We begin with a nanobody that has no settled place on its target, a P-II family nitrogen regulator from Nitrososphaerota: modeling cannot say with confidence how the two sit together.

Here is the target: MAGEKMNLPFEVSYSEKPSKQSKGMKRLAVIVKPENLDSMISSLREMGLEATIYDVRGAGKEKQRVASGRGSGTSDLGYTTRKVVATVVKSDDVDQVVEKMKTALAGDKAVVMISQVDDLVMI

And here is the starting nanobody: QLQLVESGGGLVQAGGSMRLSCAASATIFSLDLGWHRQAPGKQRELVAKIDFDDTDYDDSVKGRFTISRDNTKNTVYLQMNSLKVEDTAVYYCAASAVFSLSGPRWGQGTQVTVSS

Modelled complex:
């Protein structure tokens, strides 16, 4: 059923690029602490890239808020404040852009989500 | 903000050659790049573009013009050979990130005049 199956794998032996893959693009979404936002945006601008910024909260750190269900009167699930900085780049550029992102973090750690972009259309 | 500056234009005899350069204020390795031109009284038209290793040319310049890039110098080039009077125009460099909310950036243009 899936259209991906008919779009078989491939082979670099194709002499013509399929229209669906003509751009070879990846979405990069890096999750950073708020204090690293400005340096991240500046680094992307140095590369001529534009980005979108999302205000998010991370969940998954253990804070032990309501161990017995009778804890404090307020429940704190340990949400952390983060920013997602997202852009789209050519697949060939991913490694260089990720390296620039690492430099912008100045030793802090971050998660970068990398996903395929089938098309990017201006309307 | 990305800035583009064209250079290399001028006066050249028909049949001659000329190379245009476009210097970018940011790294260009991730950008889509192209050259356009505008002759007097005509609309701006695409001349050549480069996307990854793929180049594409307007039919009127195929075989005579070559677009190339030097990522270490953040510069894109247009080598123009076998120039004709019809190639007389202001030539503009254009660049855009693949993802752009602001659209492509243009240089100020460089005049190319081909005399017979």

Every structure and every change in binding we discuss is computed, and none is measured. Residues are numbered sequentially along each chain, without an antibody numbering scheme. Each variant is made from the best design so far, which we call the working design, and is compared with it.

Our first substitution is L31Y, in the binder's CDR1, and basically it pushes predicted binding downward. Neither leucine nor the larger tyrosine gives a trustworthy pose, so we have no contacts to explain the drop. We keep the starting design.

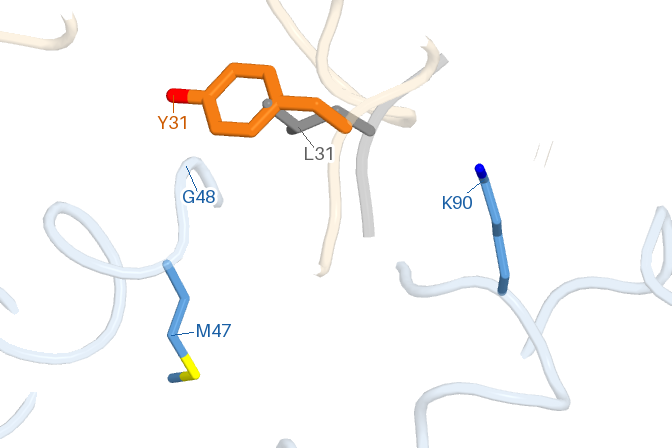
L31Y near target Met47, Gly48 and Lys90, with the old side chain gray, the new one orange and target residues blue. In every panel, a dashed line is a polar contact in that particular model; only those that persist from model to model count as bonds in the text.

Next we assess F52N, in CDR2, and this variant is predicted to bind far more strongly than the working design. The binder now has a definite pose, in which Asn52 hydrogen-bonds to target Lys90. A small polar amide plausibly suits this charged patch better than a bulky, nonpolar ring. We carry F52N forward.

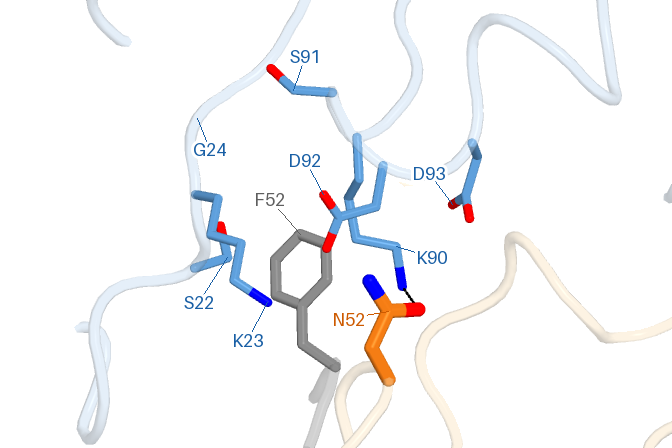
F52N beside target residues Ser22 to Gly24 and Lys90 to Asp93.

Turning to CDR3, modeling suggests that with V98N the binder loses a great deal of affinity. Val98 rests against Met25 and Lys90 on the target's strands, and with asparagine the pose becomes uncertain again. The two side chains are similar in size, so the likely trouble is placing a polar group in a nonpolar contact. Valine stays.

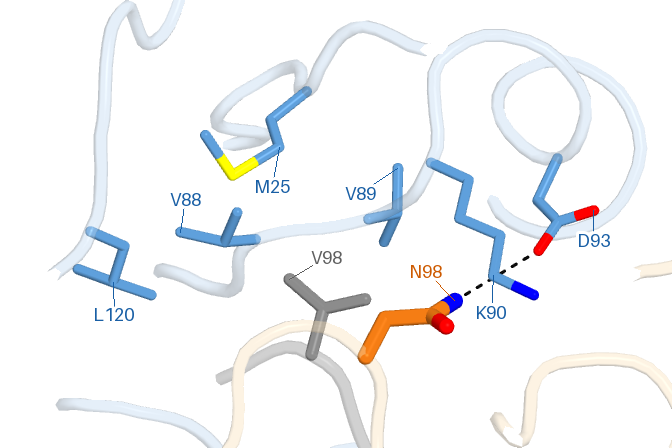
V98N among target Met25, Val88, Val89 and Lys90.

The D54I variant, in CDR2, shows essentially unchanged predicted binding. Asp54 only grazes target Gln21, and isoleucine finds no lasting partner. Although the pose shifts, there seems to be little at stake here, and we keep the aspartate.

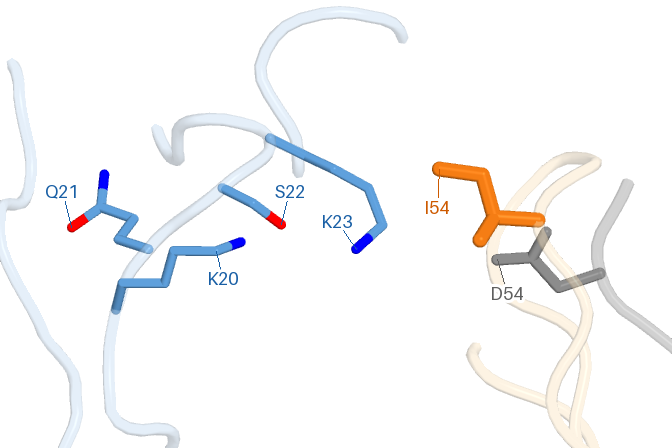
D54I alongside target Lys20, Gln21, Ser22 and Lys23.

F29L, in CDR1, is predicted to be a large setback. Phe29 nestles among the target's helical residues Met47, Asp93, Gln96 and Val97, whereas leucine reaches only Gln96. The binder moves, its Thr27 loses a hydrogen bond to the backbone of target Glu46, and its Val98 trades target Met25 for Val88 and Val89. Being hydrophobic is apparently not enough to fill this site, so Phe29 remains.

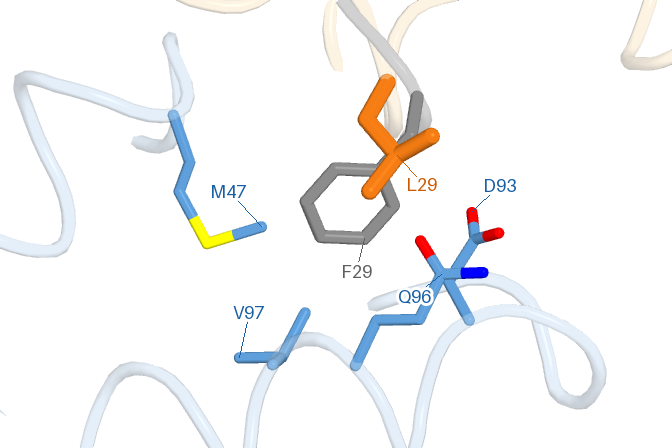
F29L with target Met47, Asp93, Gln96 and Val97.

At the same position, F29H leaves the nanobody a much weaker binder in the model. Histidine hydrogen-bonds to target Asp93 and Gln96, and binder Ser30 also bonds to Asp93. But the phenylalanine's packing is gone, as are the hydrogen bonds from binder Thr27 to target Glu46. The new polar contacts seem a poor exchange for a broad nonpolar ring, and we set the variant aside.

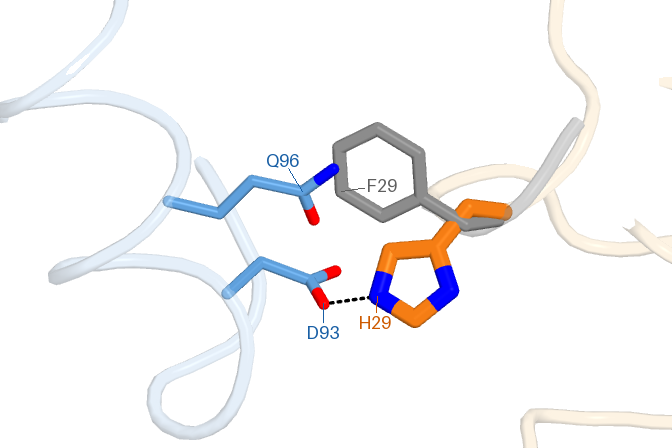
F29H near target Asp93 and Gln96, with the old binder laid onto the new pose.

Now take F99L, in CDR3: it pushes predicted binding upward. Phe99 spreads over target Glu50, Ala51, Thr52, Val88 and Leu120, while leucine settles on Thr87 and Val88. As the pose shifts, binder Val98 gains contact with target Val88 and Val89, and binder Ser100 and Ser102 give up their hydrogen bonds to target Glu50. Perhaps the smaller side chain lets the loop seat better against the strand, outweighing those losses. F99L joins the working design.

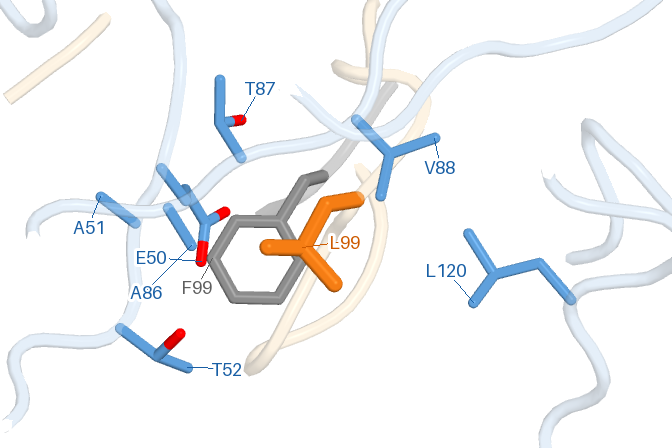
F99L with target Glu50 to Thr52, Ala86 to Val88, and Leu120.

When we assess N52Y, back in CDR2, the variant is predicted to bind less strongly than the working design. In the current pose, Asn52 just brushes target Lys23, Lys90, Asp92 and Asp93. Tyrosine presses against both aspartates and hydrogen-bonds to Asp93, but the binder moves and its Asp54 loses a salt bridge to target Lys23. Making room for the ring may cost more than its contacts return. We keep asparagine.

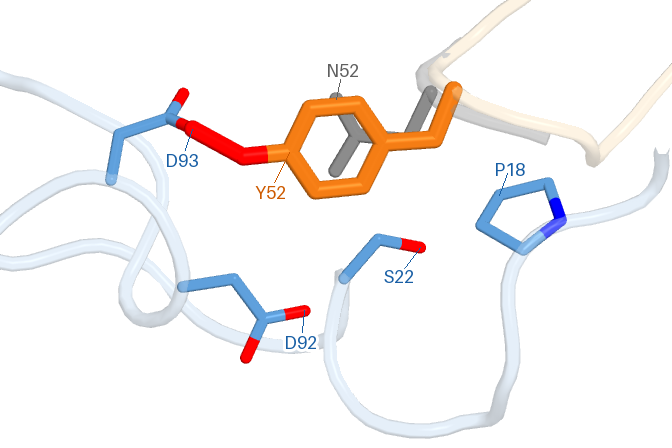
N52Y near target Pro18, Ser22, Asp92 and Asp93, with the old binder superposed on the new pose.

One residue along, modeling suggests that with D53K the binder retains about the same affinity. Asp53 scarcely reaches target Lys23, and lysine makes no consistent contact. Even a charge reversal seems to matter little at this fringe of the interface, and we do not take it forward.

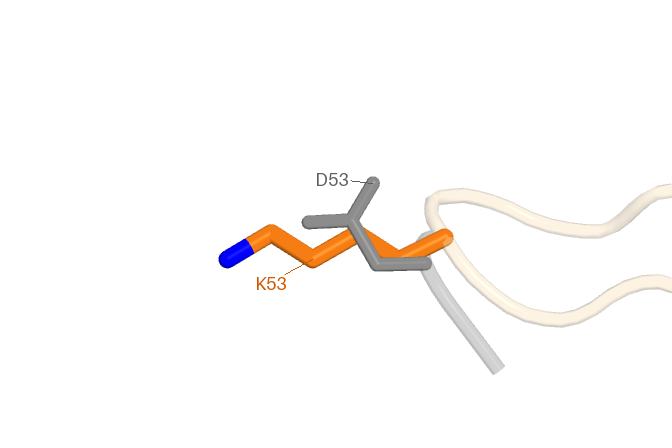
D53K, with no target residue close enough to be drawn.

We return to F29L, now with Leu99 in place, and the variant shows sharply reduced predicted binding. Again leucine holds on to target Gln96 and lets go of Met47, Asp93 and Val97. In the shifted pose, binder Thr27 meets target Met47 and binder Leu101 meets target Thr52, but Thr27 loses a hydrogen bond to the target's Glu46 backbone, and binder Ser30 leaves Asp93. The preference for phenylalanine holds in both backgrounds, and we retain it.

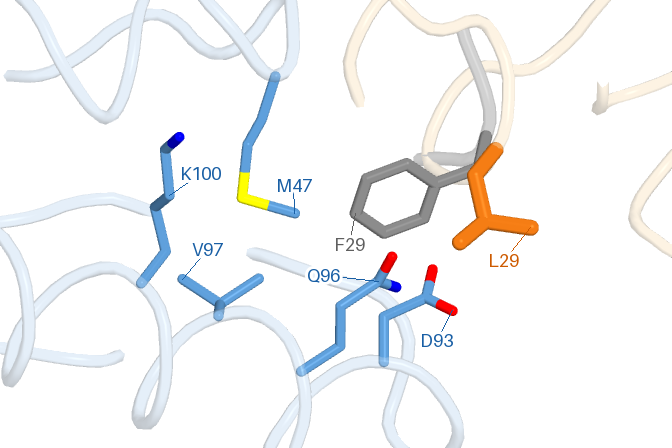
F29L surrounded by target Met47, Asp93, Gln96, Val97 and Lys100.

V98L, in CDR3, is likely a setback for modeled binding. Leucine touches the same target residues as valine, namely Met25, Val88, Val89 and Lys90, and binder Ser102 even regains hydrogen bonds to target Glu50. The contacts therefore do not explain the loss, though the compact valine may simply fit better. Val98 stays.

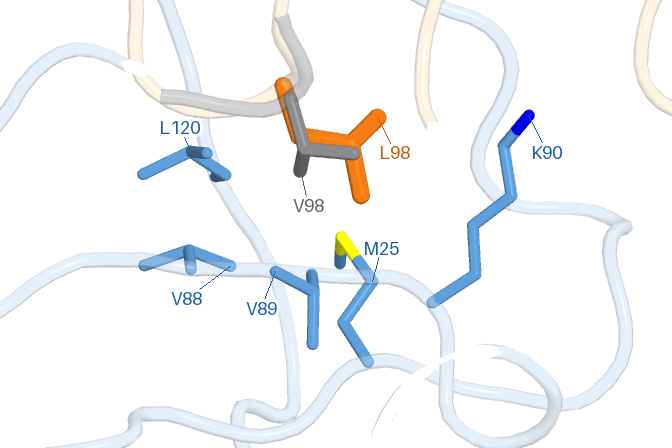
V98L against target Met25, Val88, Val89, Lys90 and Leu120.

Y57F, in CDR2, leaves the nanobody about as good a binder in the prediction. With or without its hydroxyl, the ring has no regular contact with the target. The salt bridge from binder Asp54 to target Lys23 disappears at no evident cost, which suggests that its loss alone does not explain N52Y. The working design is unchanged.

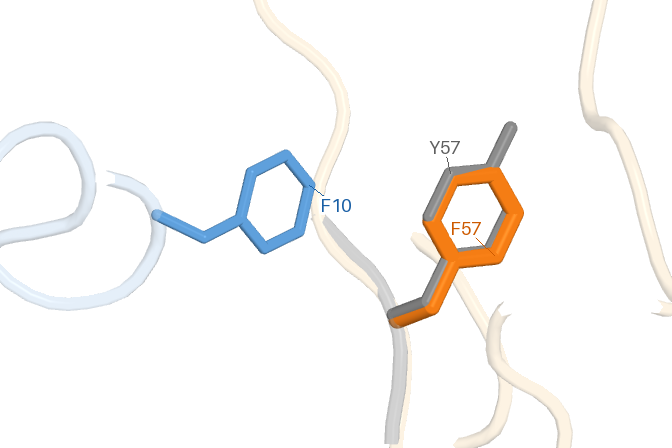
Y57F and target Phe10, with the old binder overlaid on the new pose.

Basically, S30N in CDR1 pushes predicted binding steeply downward. Ser30 sits against target Asp93. Asparagine keeps that contact, adds target Leu49 and hydrogen-bonds to the backbone of target Met47. Elsewhere, binder Ala26 meets target Glu46, and binder Ser102 bonds to target Glu50. These gains leave the result unexplained, although the larger amide could be hard to accommodate next to binder Phe29. We stay with serine.

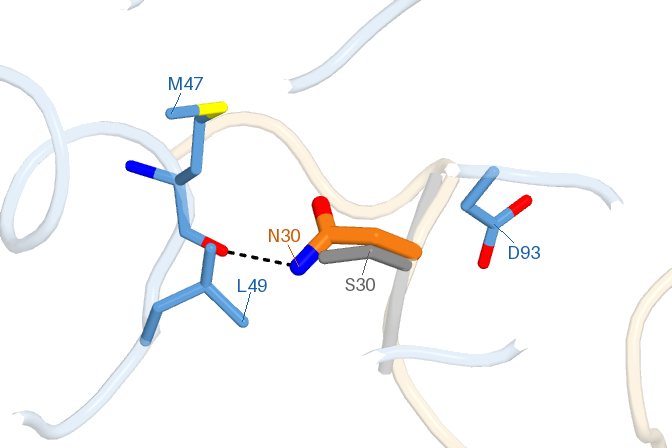
S30N with target Met47, Leu49 and Asp93.

Assessing S96M, in CDR3, we find a variant expected to bind about as strongly as the working design. Neither serine nor methionine engages the target steadily. The pose adjusts, so that binder Ser102 bonds to target Glu50 while binder Asp54 loses its salt bridge to target Lys23. With no clear net benefit, Ser96 remains.

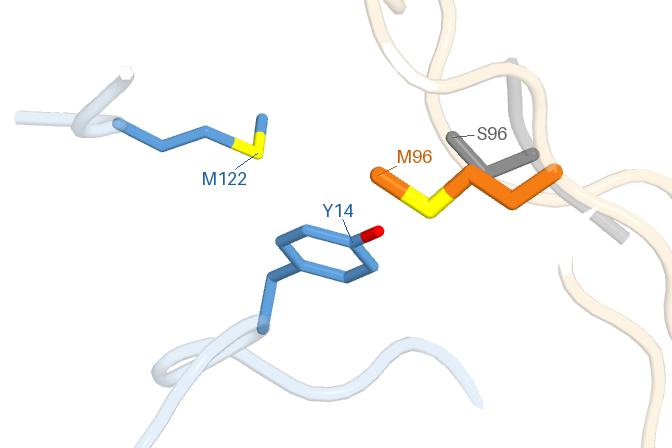
S96M near target Tyr14 and Met122.

Modeling suggests that with N52E, in CDR2, the binder loses affinity. Where asparagine makes only glancing contacts, glutamate lies against target Lys90, but it also brings a negative charge close to target Asp92 and Asp93. Repulsion from that acidic pair probably outweighs any attraction to the lysine, so we keep the neutral amide.

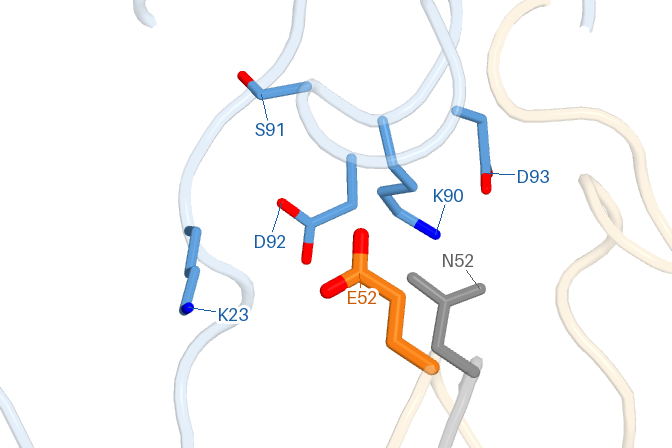
N52E beside target Lys23, Lys90, Ser91, Asp92 and Asp93.

The T27Y variant, in CDR1, shows improved predicted binding. Thr27 hydrogen-bonds to the backbone of target Glu46 through both its own backbone and its side chain. Tyrosine keeps the backbone bond and trades the other for packing against target Glu46, Met47 and Lys100. The pose shifts, and the backbone of binder Ser102 bonds to target Glu50. The ring plausibly helps by covering the methionine and the nonpolar stems of the charged side chains. We carry T27Y forward.

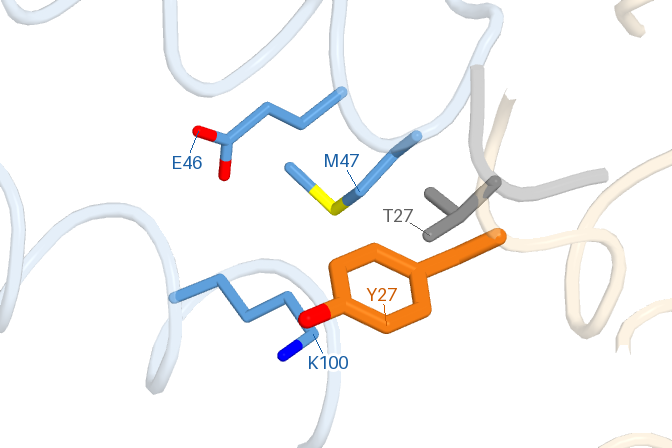
T27Y with target Glu46, Met47 and Lys100.

N52F, which restores the starting residue in CDR2, is predicted to be a major setback. Phenylalanine pushes against target Lys23, Lys90, Asp92 and Asp93, all of which asparagine merely skims, and the pose changes. A bulky ring probably crowds these charged groups and shields them from water without offering a polar partner. Asn52 stays.

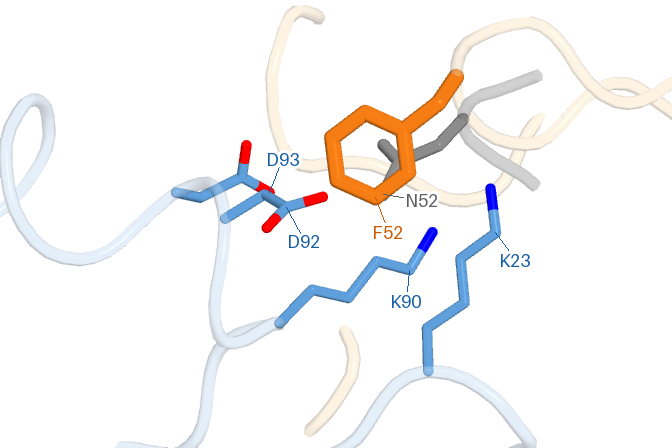
N52F among target Lys23, Lys90, Asp92 and Asp93.

A26G, in CDR1, leaves the nanobody a roughly equal binder in the model. Alanine lightly touches target Arg45 through Gly48, and glycine brushes only Glu46. Binder Leu2 gains contact with target Gly48, and binder Tyr27 a hydrogen bond to target Lys100. The methyl group appears to matter little, and we leave the working design as it is.

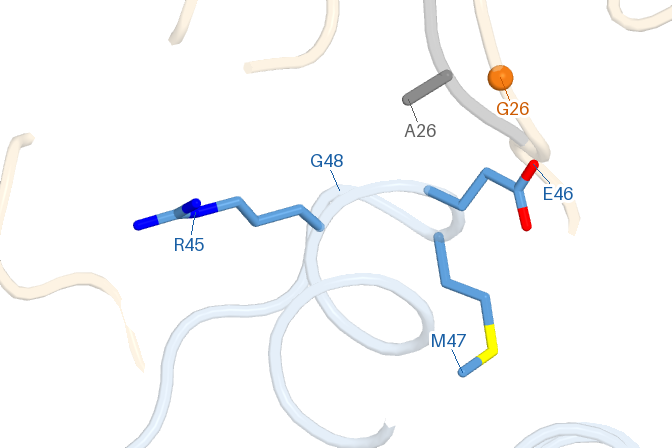
A26G beside target Arg45, Glu46, Met47 and Gly48.

So the best design of the series carries F52N, F99L and T27Y. It has a confidently modeled interface and is predicted to bind far better than the starting nanobody.

Here is its sequence: QLQLVESGGGLVQAGGSMRLSCAASAYIFSLDLGWHRQAPGKQRELVAKIDNDDTDYDDSVKGRFTISRDNTKNTVYLQMNSLKVEDTAVYYCAASAVLSLSGPRWGQGTQVTVSS

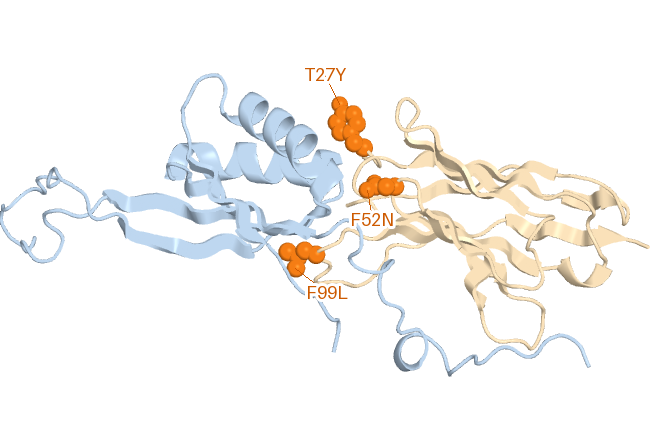
The whole final complex, with the target pale blue, the binder pale orange and the side chains that differ from the start as orange spheres.

What, then, does this target want from a binder? On its helices, the predictions favor aromatic rings from CDR1: Phe29 against target Met47, Asp93, Gln96, Val97 and Lys100, and Tyr27 over Glu46, Met47 and Lys100, with a small serine at binder position 30. On its strands, they favor aliphatic side chains from CDR3: Val98 against target Met25 and Val88 through Lys90, and Leu99 against Ala51, Thr87 and Val88. Binder Asp32 and Asp51 form salt bridges with target Lys90, and the CDR3 backbone hydrogen-bonds to target Glu50, though no variant tests those contacts directly. Beside the charged patch, binder position 52 does best with the small, neutral, polar asparagine.

The predictions argue against a ring or a negative charge at binder position 52, leucine or histidine at 29, asparagine at 30, and a polar or larger replacement for Val98. The substitutions tried at 26, 53, 54, 57 and 96 make little difference. Above all, they favor side chains whose size and polarity match the local surface, since several variants here add contacts and are still predicted to bind less well.